Client: The target is a DUF2057 family protein from Shewanella: MKSTIRFFTAITMSLATLGAHAATLTVGDNLMIESVNGKVVENQPATLGEGTHLVELRFSDRYYTNAGSSGTWVQSAPLFTQVTVTQNEVLQLATPELKTEADARQYVKQPRVLVSSDTGRNEQLQLNTQAQLMTQLLTRS

The starting nanobody, numbered sequentially along its chain, is: EVQLVESGGGLVQAGGSLRLSCVASGIDVETALLAWYRQPPGNERDWVATILNDLIFYADSVKGRFTVSRDNAKNTLYLQMNSLEPEDTATYYCWDRNGKIWGQGTLVTVSS

Modelled complex:
Amino acid sequence: MKSTIRFFTAITMSLATLGAHAATLTVGDNLMIESVNGKVVENQPATLGEGTHLVELRFSDRYYTNAGSSGTWVQSAPLFTQVTVTQNEVLQLATPELKTEADARQYVKQPRVLVSSDTGRNEQLQLNTQAQLMTQLLTRS
Amino acid sequence: EVQLVESGGGLVQAGGSLRLSCVASGIDVETALLAWYRQPPGNERDWVATILNDLIFYADSVKGRFTVSRDNAKNTLYLQMNSLEPEDTATYYCWDRNGKIWGQGTLVTVSS
Repeated sequence: MKSTIRFFTAITMSLATLGAHAATLTVGDNLMIESVNGKVVENQPATLGEGTHLVELRFSDRYYTNAGSSGTWVQSAPLFTQVTVTQNEVLQLATPELKTEADARQYVKQPRVLVSSDTGRNEQLQLNTQAQLMTQLLTRS
Repeated sequence: EVQLVESGGGLVQAGGSLRLSCVASGIDVETALLAWYRQPPGNERDWVATILNDLIFYADSVKGRFTVSRDNAKNTLYLQMNSLEPEDTATYYCWDRNGKIWGQGTLVTVSS
């Protein structure tokens, strides 16, 4: 007596889960991710689909001086940059080294981030307030 | 005071099209950071699209089917929805990022 076992393999259409090829964005300790494409996020890591994204950052750090034992905070306005990512890329955005309150106050006047990634990117992105970004958009020719 | 008022929702068959409107006051749609969100029944709000002037971003689930546009003279933001599917059934909201203001929402029901 022989029993034949039939295997019905249900072909699962395990298709195309959105985000299956997502990139990951992190930022340095003095930065916070506030939103991506206008969607508010809980900081980092942020998951990005392939393509270009509008990333909103905030700079905030504390600096100690002789005048204040609890230190002084330096904070920026919300800052925007467009970040283009490829599938599965791991990106990090960081400020240059800011050792003093004076360095930080100068930095927030013209903020930039260093971009590094597992794909070997090593570049700089300008950060803009919404007003600065809007001026660029409205005055381009 | 910022106000956003959505309209244009309704019942539509799968494969159909619908255009939503968001009339804004207290802000200028040309320069505001505005977004469309949707809340499917029993679920959380999902991001759909964002516009900042000429910068427009879409969720992957709606790319190629949905289009955001605006009419500056009417201070109105639009969402054109084509090739609608039952999973697009949701209450659709307009949102102002800087004021953190939601509209009241407009219900879209896509039937098979």

Consultant: All structures and outcomes here are computed predictions, untested by experiment.

Client: If asparagine in place of the binder's Thr31 is the only difference, does binding remain the same?

Consultant: No, predicted binding decreases. This CDR1 residue trades packing against target Met134 for a backbone hydrogen bond to target Gln130, apparently a poor exchange here. The starting design remains our reference until a mutant beats it.

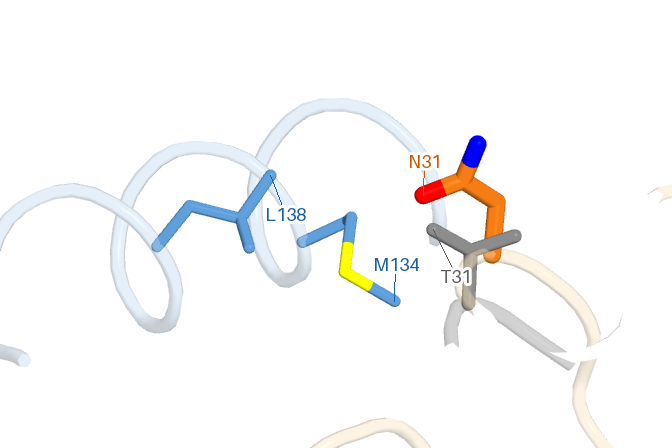
Asparagine in place of Thr31, with the old side chain gray, the new one orange, and target Met134 and Leu138 blue. Dashes in these pictures mark polar contacts in a single prediction; the discussion ignores those that don't recur across predictions.

Client: Would you expect glutamate in place of Leu33, threonine in place of Asn53 and leucine in place of Asn98 to loosen the binder's hold?

Consultant: Yes, the predicted hold loosens greatly, and no reliable bound arrangement emerges. A charge where Leu33 meets target Phe80 may be costly, but the three effects cannot be separated.

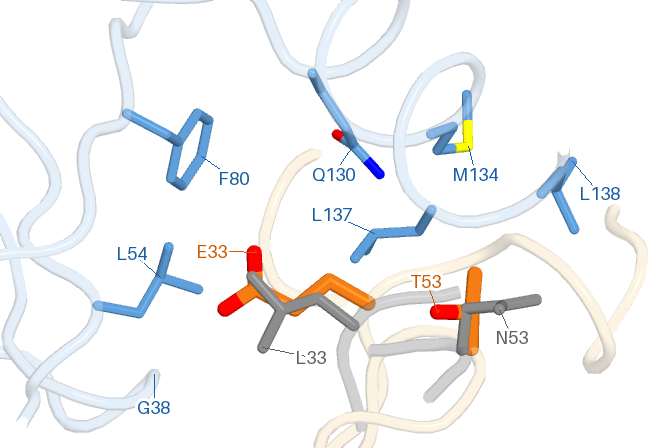
Glutamate in place of Leu33 and threonine in place of Asn53, with target Phe80, Met134 and Leu137.

Client: Should serine in place of Thr50, leucine in place of Phe57 and histidine in place of Arg97 leave binding intact, or change it?

Consultant: Change it, much for the worse, with no convincing complex predicted. In the reference, Thr50 and Phe57 both touch target Asn37, while Arg97 forms a salt bridge with target Glu56. Disturbing any of these could be responsible.

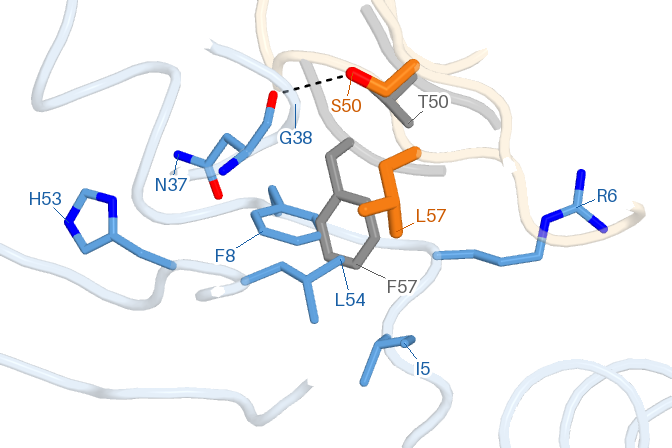
Leucine in place of Phe57 and serine in place of Thr50, with target Asn37, His53 and Leu54.

Client: How is the favourability of binding affected by asparagine in place of Thr31, valine in place of Asn53 and threonine in place of Ile56?

Consultant: It goes up in the prediction, and all three enter the reference. Val53 in CDR2 keeps target Met134 and Leu137 and adds Leu138, plausibly suiting this greasy helix better than an amide does. Binder Asn31 touches target Met134, while Thr56 makes no lasting contact. Valine is a tempting explanation, but no mutant isolates it.

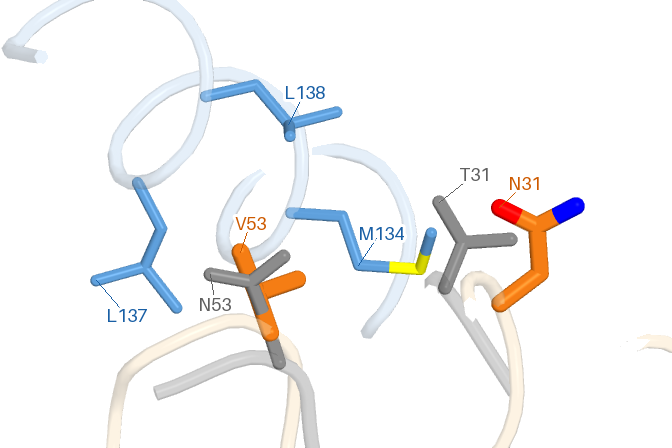
Valine in place of Asn53 and asparagine in place of Thr31, with target Met134, Leu137 and Leu138.

Client: Tell me whether phenylalanine in place of Leu33, histidine in place of Asp54 and glutamate in place of Asn98 affect binding.

Consultant: They don't appear to: predicted binding is similar, so the reference stays. Phe33 keeps target Phe80 and exchanges Leu54 for Gly38 and Gln130. Binder His54 rests against target Leu137, and Glu98 preserves the hydrogen bond to target Gln130. Gains and losses may cancel.

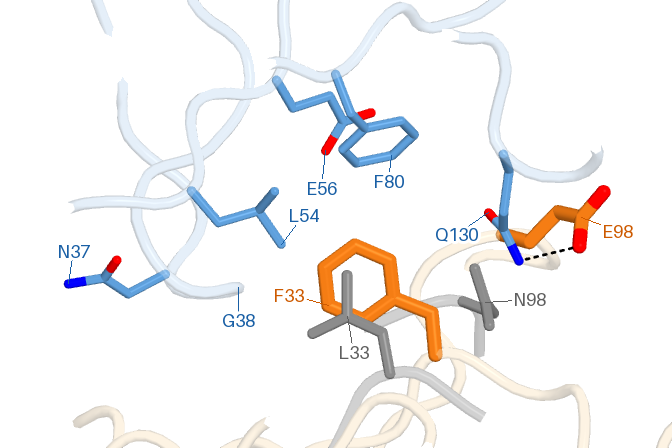
Phenylalanine in place of Leu33 and glutamate in place of Asn98, with target Gly38, Phe80 and Gln130.

Client: Is the target bound less tightly with isoleucine in place of Leu52?

Consultant: No, about equally tightly, as modelled. Isoleucine sits against target Leu133, Met134 and Leu137, where leucine only grazes the helix. Binder residues 31, 33 and 37 lose contacts, perhaps offsetting that, and leucine stays.

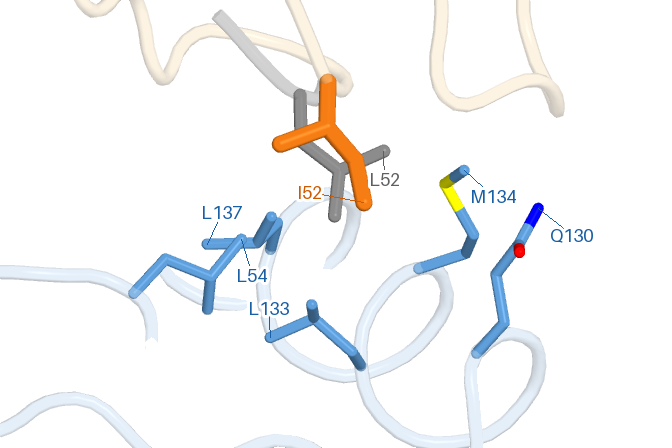
Isoleucine in place of Leu52, with target Leu133, Met134 and Leu137.

Client: With only threonine in place of Leu52, does binding remain the same?

Consultant: No, predicted binding falls sharply, leaving no dependable complex. Since isoleucine is tolerated, branching seems acceptable. Threonine is probably too small or polar for this hydrophobic surface.

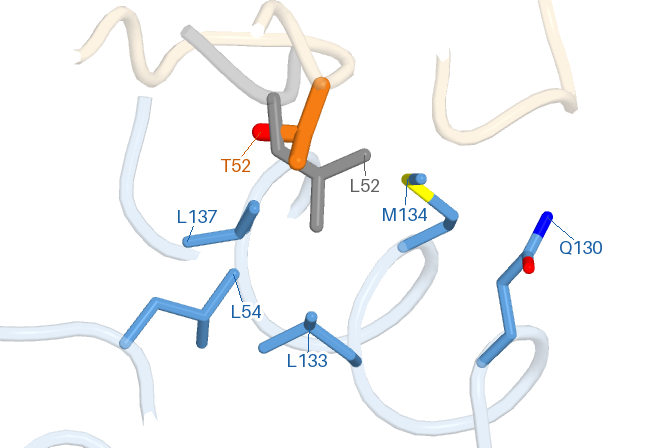
Threonine in place of Leu52, with target Leu133, Met134 and Leu137.

Client: Would you expect methionine in place of Leu33, tyrosine in place of Ala35 and isoleucine in place of Phe57 to loosen the hold?

Consultant: No, the computed hold is about unchanged, and none is kept. Met33 retains target Leu54 and Phe80, while Ile57 loses target His53. Tyr35 lies against target Asn37 and Gly38, but binder Thr50 lets go of Asn37, so one grip on that loop may replace another.

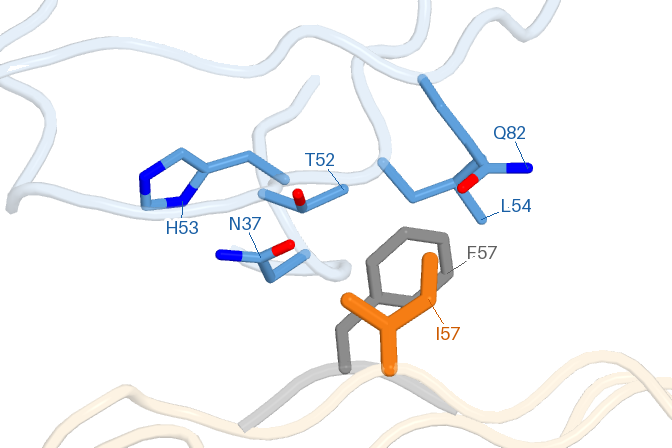
Isoleucine in place of Phe57, with target Thr52, His53, Leu54 and Gln82.

Client: Should phenylalanine in place of Arg97 leave binding intact, or change it?

Consultant: Change it, greatly for the worse: the prediction cannot place the binder reliably. Arg97 in CDR3 pairs with target Glu56, and a nonpolar ring offers that carboxylate neither charge nor a hydrogen bond, which likely explains the loss.

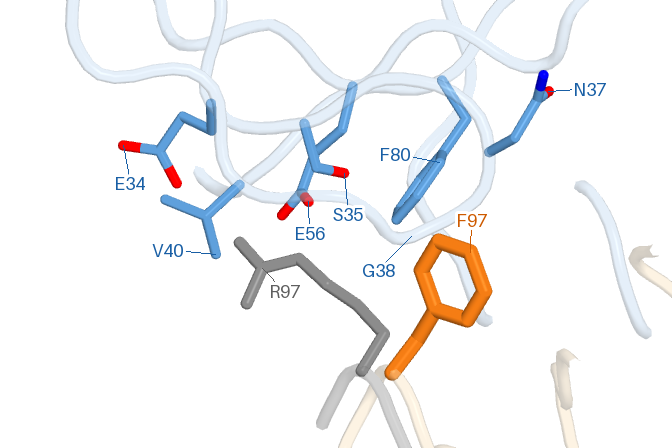
Phenylalanine in place of Arg97, with target Ser35, Gly38 and Glu56.

Client: How does glycine in place of Asp54 affect the favourability of binding?

Consultant: It is predicted to go down. Asp54 only brushes target Leu137 and Arg140, but its binder neighbours suffer: Val53 loses target Leu138, and Leu55 loses target Gln82 and Leu137. Glycine may make CDR2 too flexible.

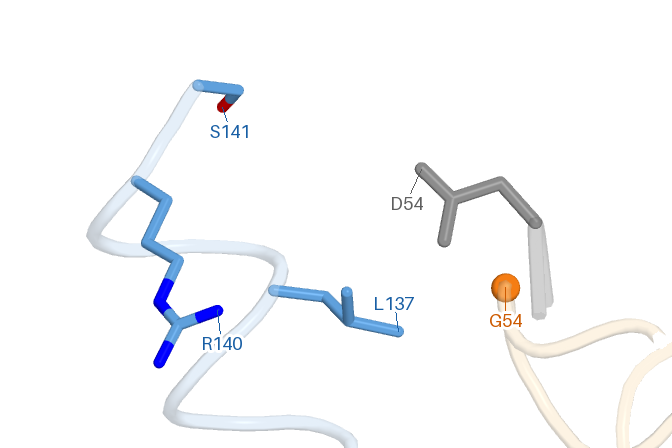
Glycine in place of Asp54, with target Leu137 and Arg140.

Client: Tell me whether tyrosine in place of Arg97 affects binding.

Consultant: It seems to: predicted binding weakens. Tyrosine keeps target Ser35 and hydrogen-bonds to Glu56, which probably makes up only partly for the lost salt bridge.

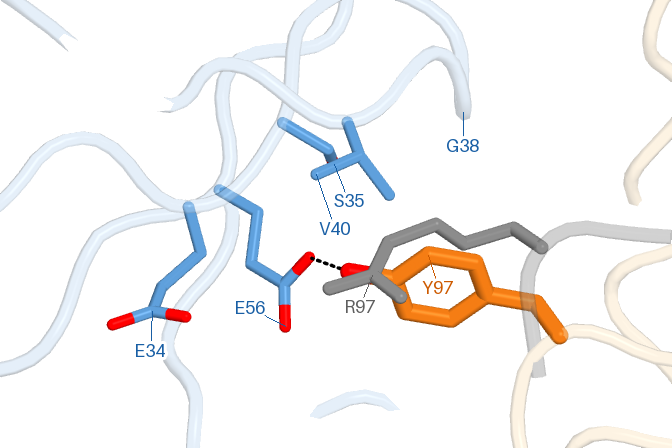
Tyrosine in place of Arg97, with target Ser35 and Glu56.

Client: Is the target bound less tightly with valine in place of Arg97?

Consultant: Yes, far less tightly, as computed. Short, nonpolar valine hardly reaches target Ser35, Gly38 or Glu56. This position appears to need reach and a polar tip, preferably a positive one.

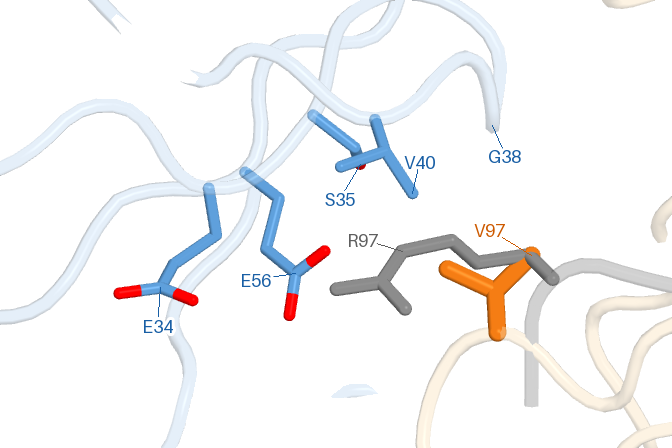
Valine in place of Arg97, with target Ser35, Gly38 and Glu56.

Client: If lysine in place of Leu55 is the only difference, does binding remain the same?

Consultant: No, expected binding drops steeply. Lysine still meets target Leu137 but loses Gln82. Its charge probably fits poorly where leucine spans the target's strand and helix.

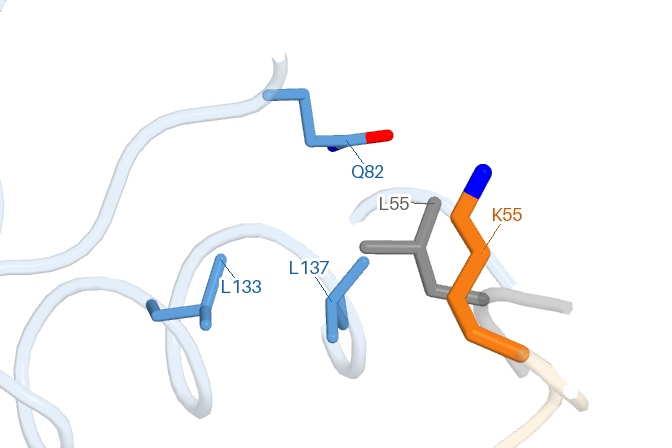
Lysine in place of Leu55, with target Gln82 and Leu137.

Client: Would you expect phenylalanine in place of Leu33, alone, to loosen the hold?

Consultant: No, it tightens the predicted hold and joins the reference. The ring meets target Gly38 and Phe80, plausibly filling the space better, and binder Leu52 settles against target Leu137. Its earlier companions, His54 and Glu98, apparently mask this benefit when present together.

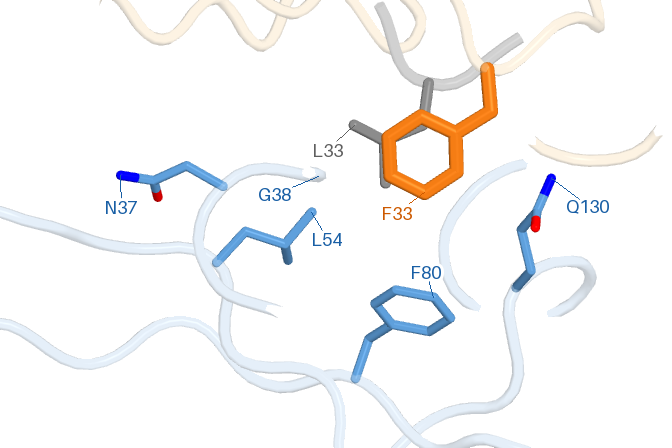
Phenylalanine in place of Leu33, with target Gly38, Leu54 and Phe80.

Client: Should leucine in place of Phe33, alanine in place of Val53 and glycine in place of Asp54 leave binding intact, or change it?

Consultant: Change it, and the prediction is far worse. Leu33 loses target Gly38, Ala53 falls short of target Leu138, and glycine removes the salt bridge that Asp54 makes with target Arg140 in this reference. Each loss may contribute.

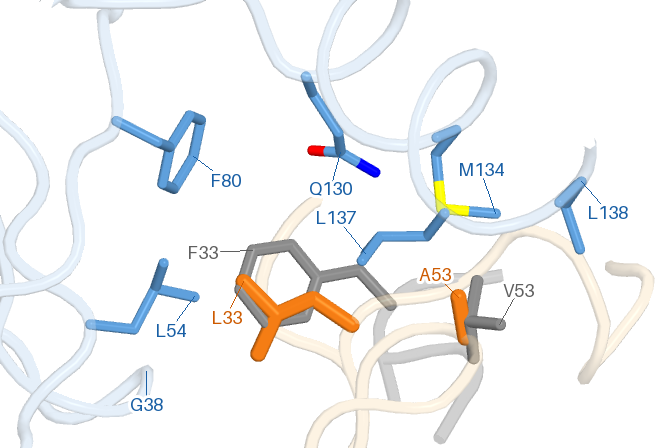
Leucine in place of Phe33 and alanine in place of Val53, with target Gly38, Phe80 and Leu138.

Client: How is the favourability of binding affected by leucine in place of Asn31, asparagine in place of Thr50 and serine in place of Val53?

Consultant: It goes far down, as modelled. Ser53 loses target Leu138 and brings a hydroxyl to the greasy helix. Asn50 keeps the hydrogen bond to target Asn37 but shifts its packing to Gly38, while binder Leu31 stays peripheral. No single substitution can be blamed.

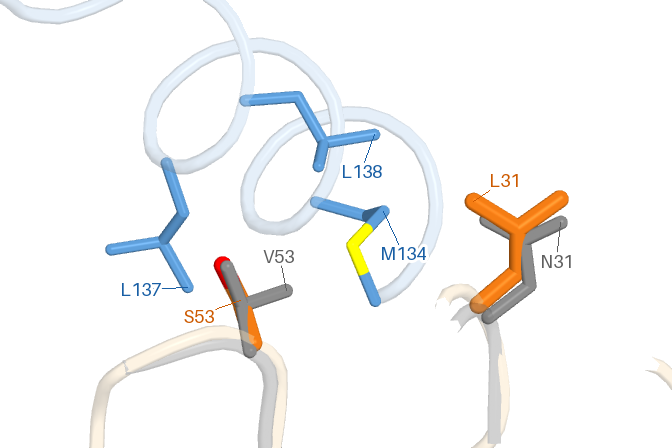
Serine in place of Val53 and leucine in place of Asn31, with target Met134, Leu137 and Leu138.

Client: Tell me whether arginine in place of Glu30, tyrosine in place of Asn31 and lysine in place of Thr50 affect binding.

Consultant: They seem to: predicted binding weakens severely, with no trustworthy placement. Binder residues 30 and 31 scarcely engage the target in the reference, so lysine crowding the target's Asn37 loop is a plausible but unproven cause.

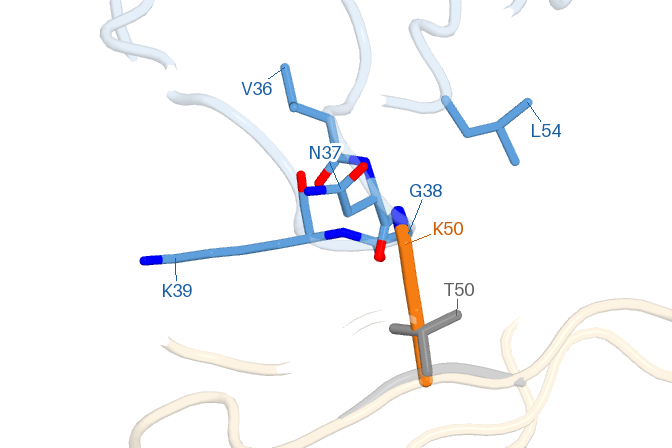
Lysine in place of Thr50, laid onto the reference's pose, with target Asn37, Gly38 and Lys39.

Client: Which design is best overall?

Consultant: The one carrying Asn31, Phe33, Val53 and Thr56. It is predicted to bind far better than the start, with a confidently modelled interface: EVQLVESGGGLVQAGGSLRLSCVASGIDVENAFLAWYRQPPGNERDWVATILVDLTFYADSVKGRFTVSRDNAKNTLYLQMNSLEPEDTATYYCWDRNGKIWGQGTLVTVSS

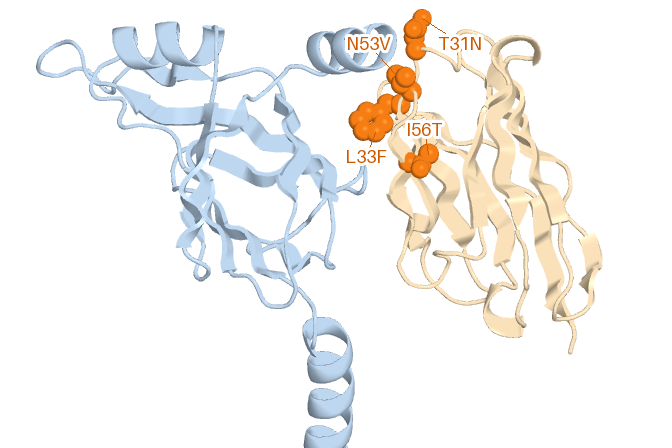
The final complex, target pale blue and binder pale orange, with side chains that differ from the start as orange spheres.

Client: What does this target want from a binder?

Consultant: The predictions favour hydrophobic CDR2 side chains against the target helix bearing Leu133, Met134, Leu137 and Leu138: leucine or isoleucine at 52, valine at 53 and leucine at 55. They also favour phenylalanine at 33 against target Phe80, arginine at 97 for target Glu56, and aspartate at 54 near target Arg140.

Binder Trp47, Thr50 and Phe57 gather around target Asn37, with Thr50 hydrogen-bonding to its backbone, although their individual importance is untested. The substitutions to avoid are a small polar residue at 52, glycine at 54, lysine at 55, and uncharged replacements for Arg97, especially nonpolar ones.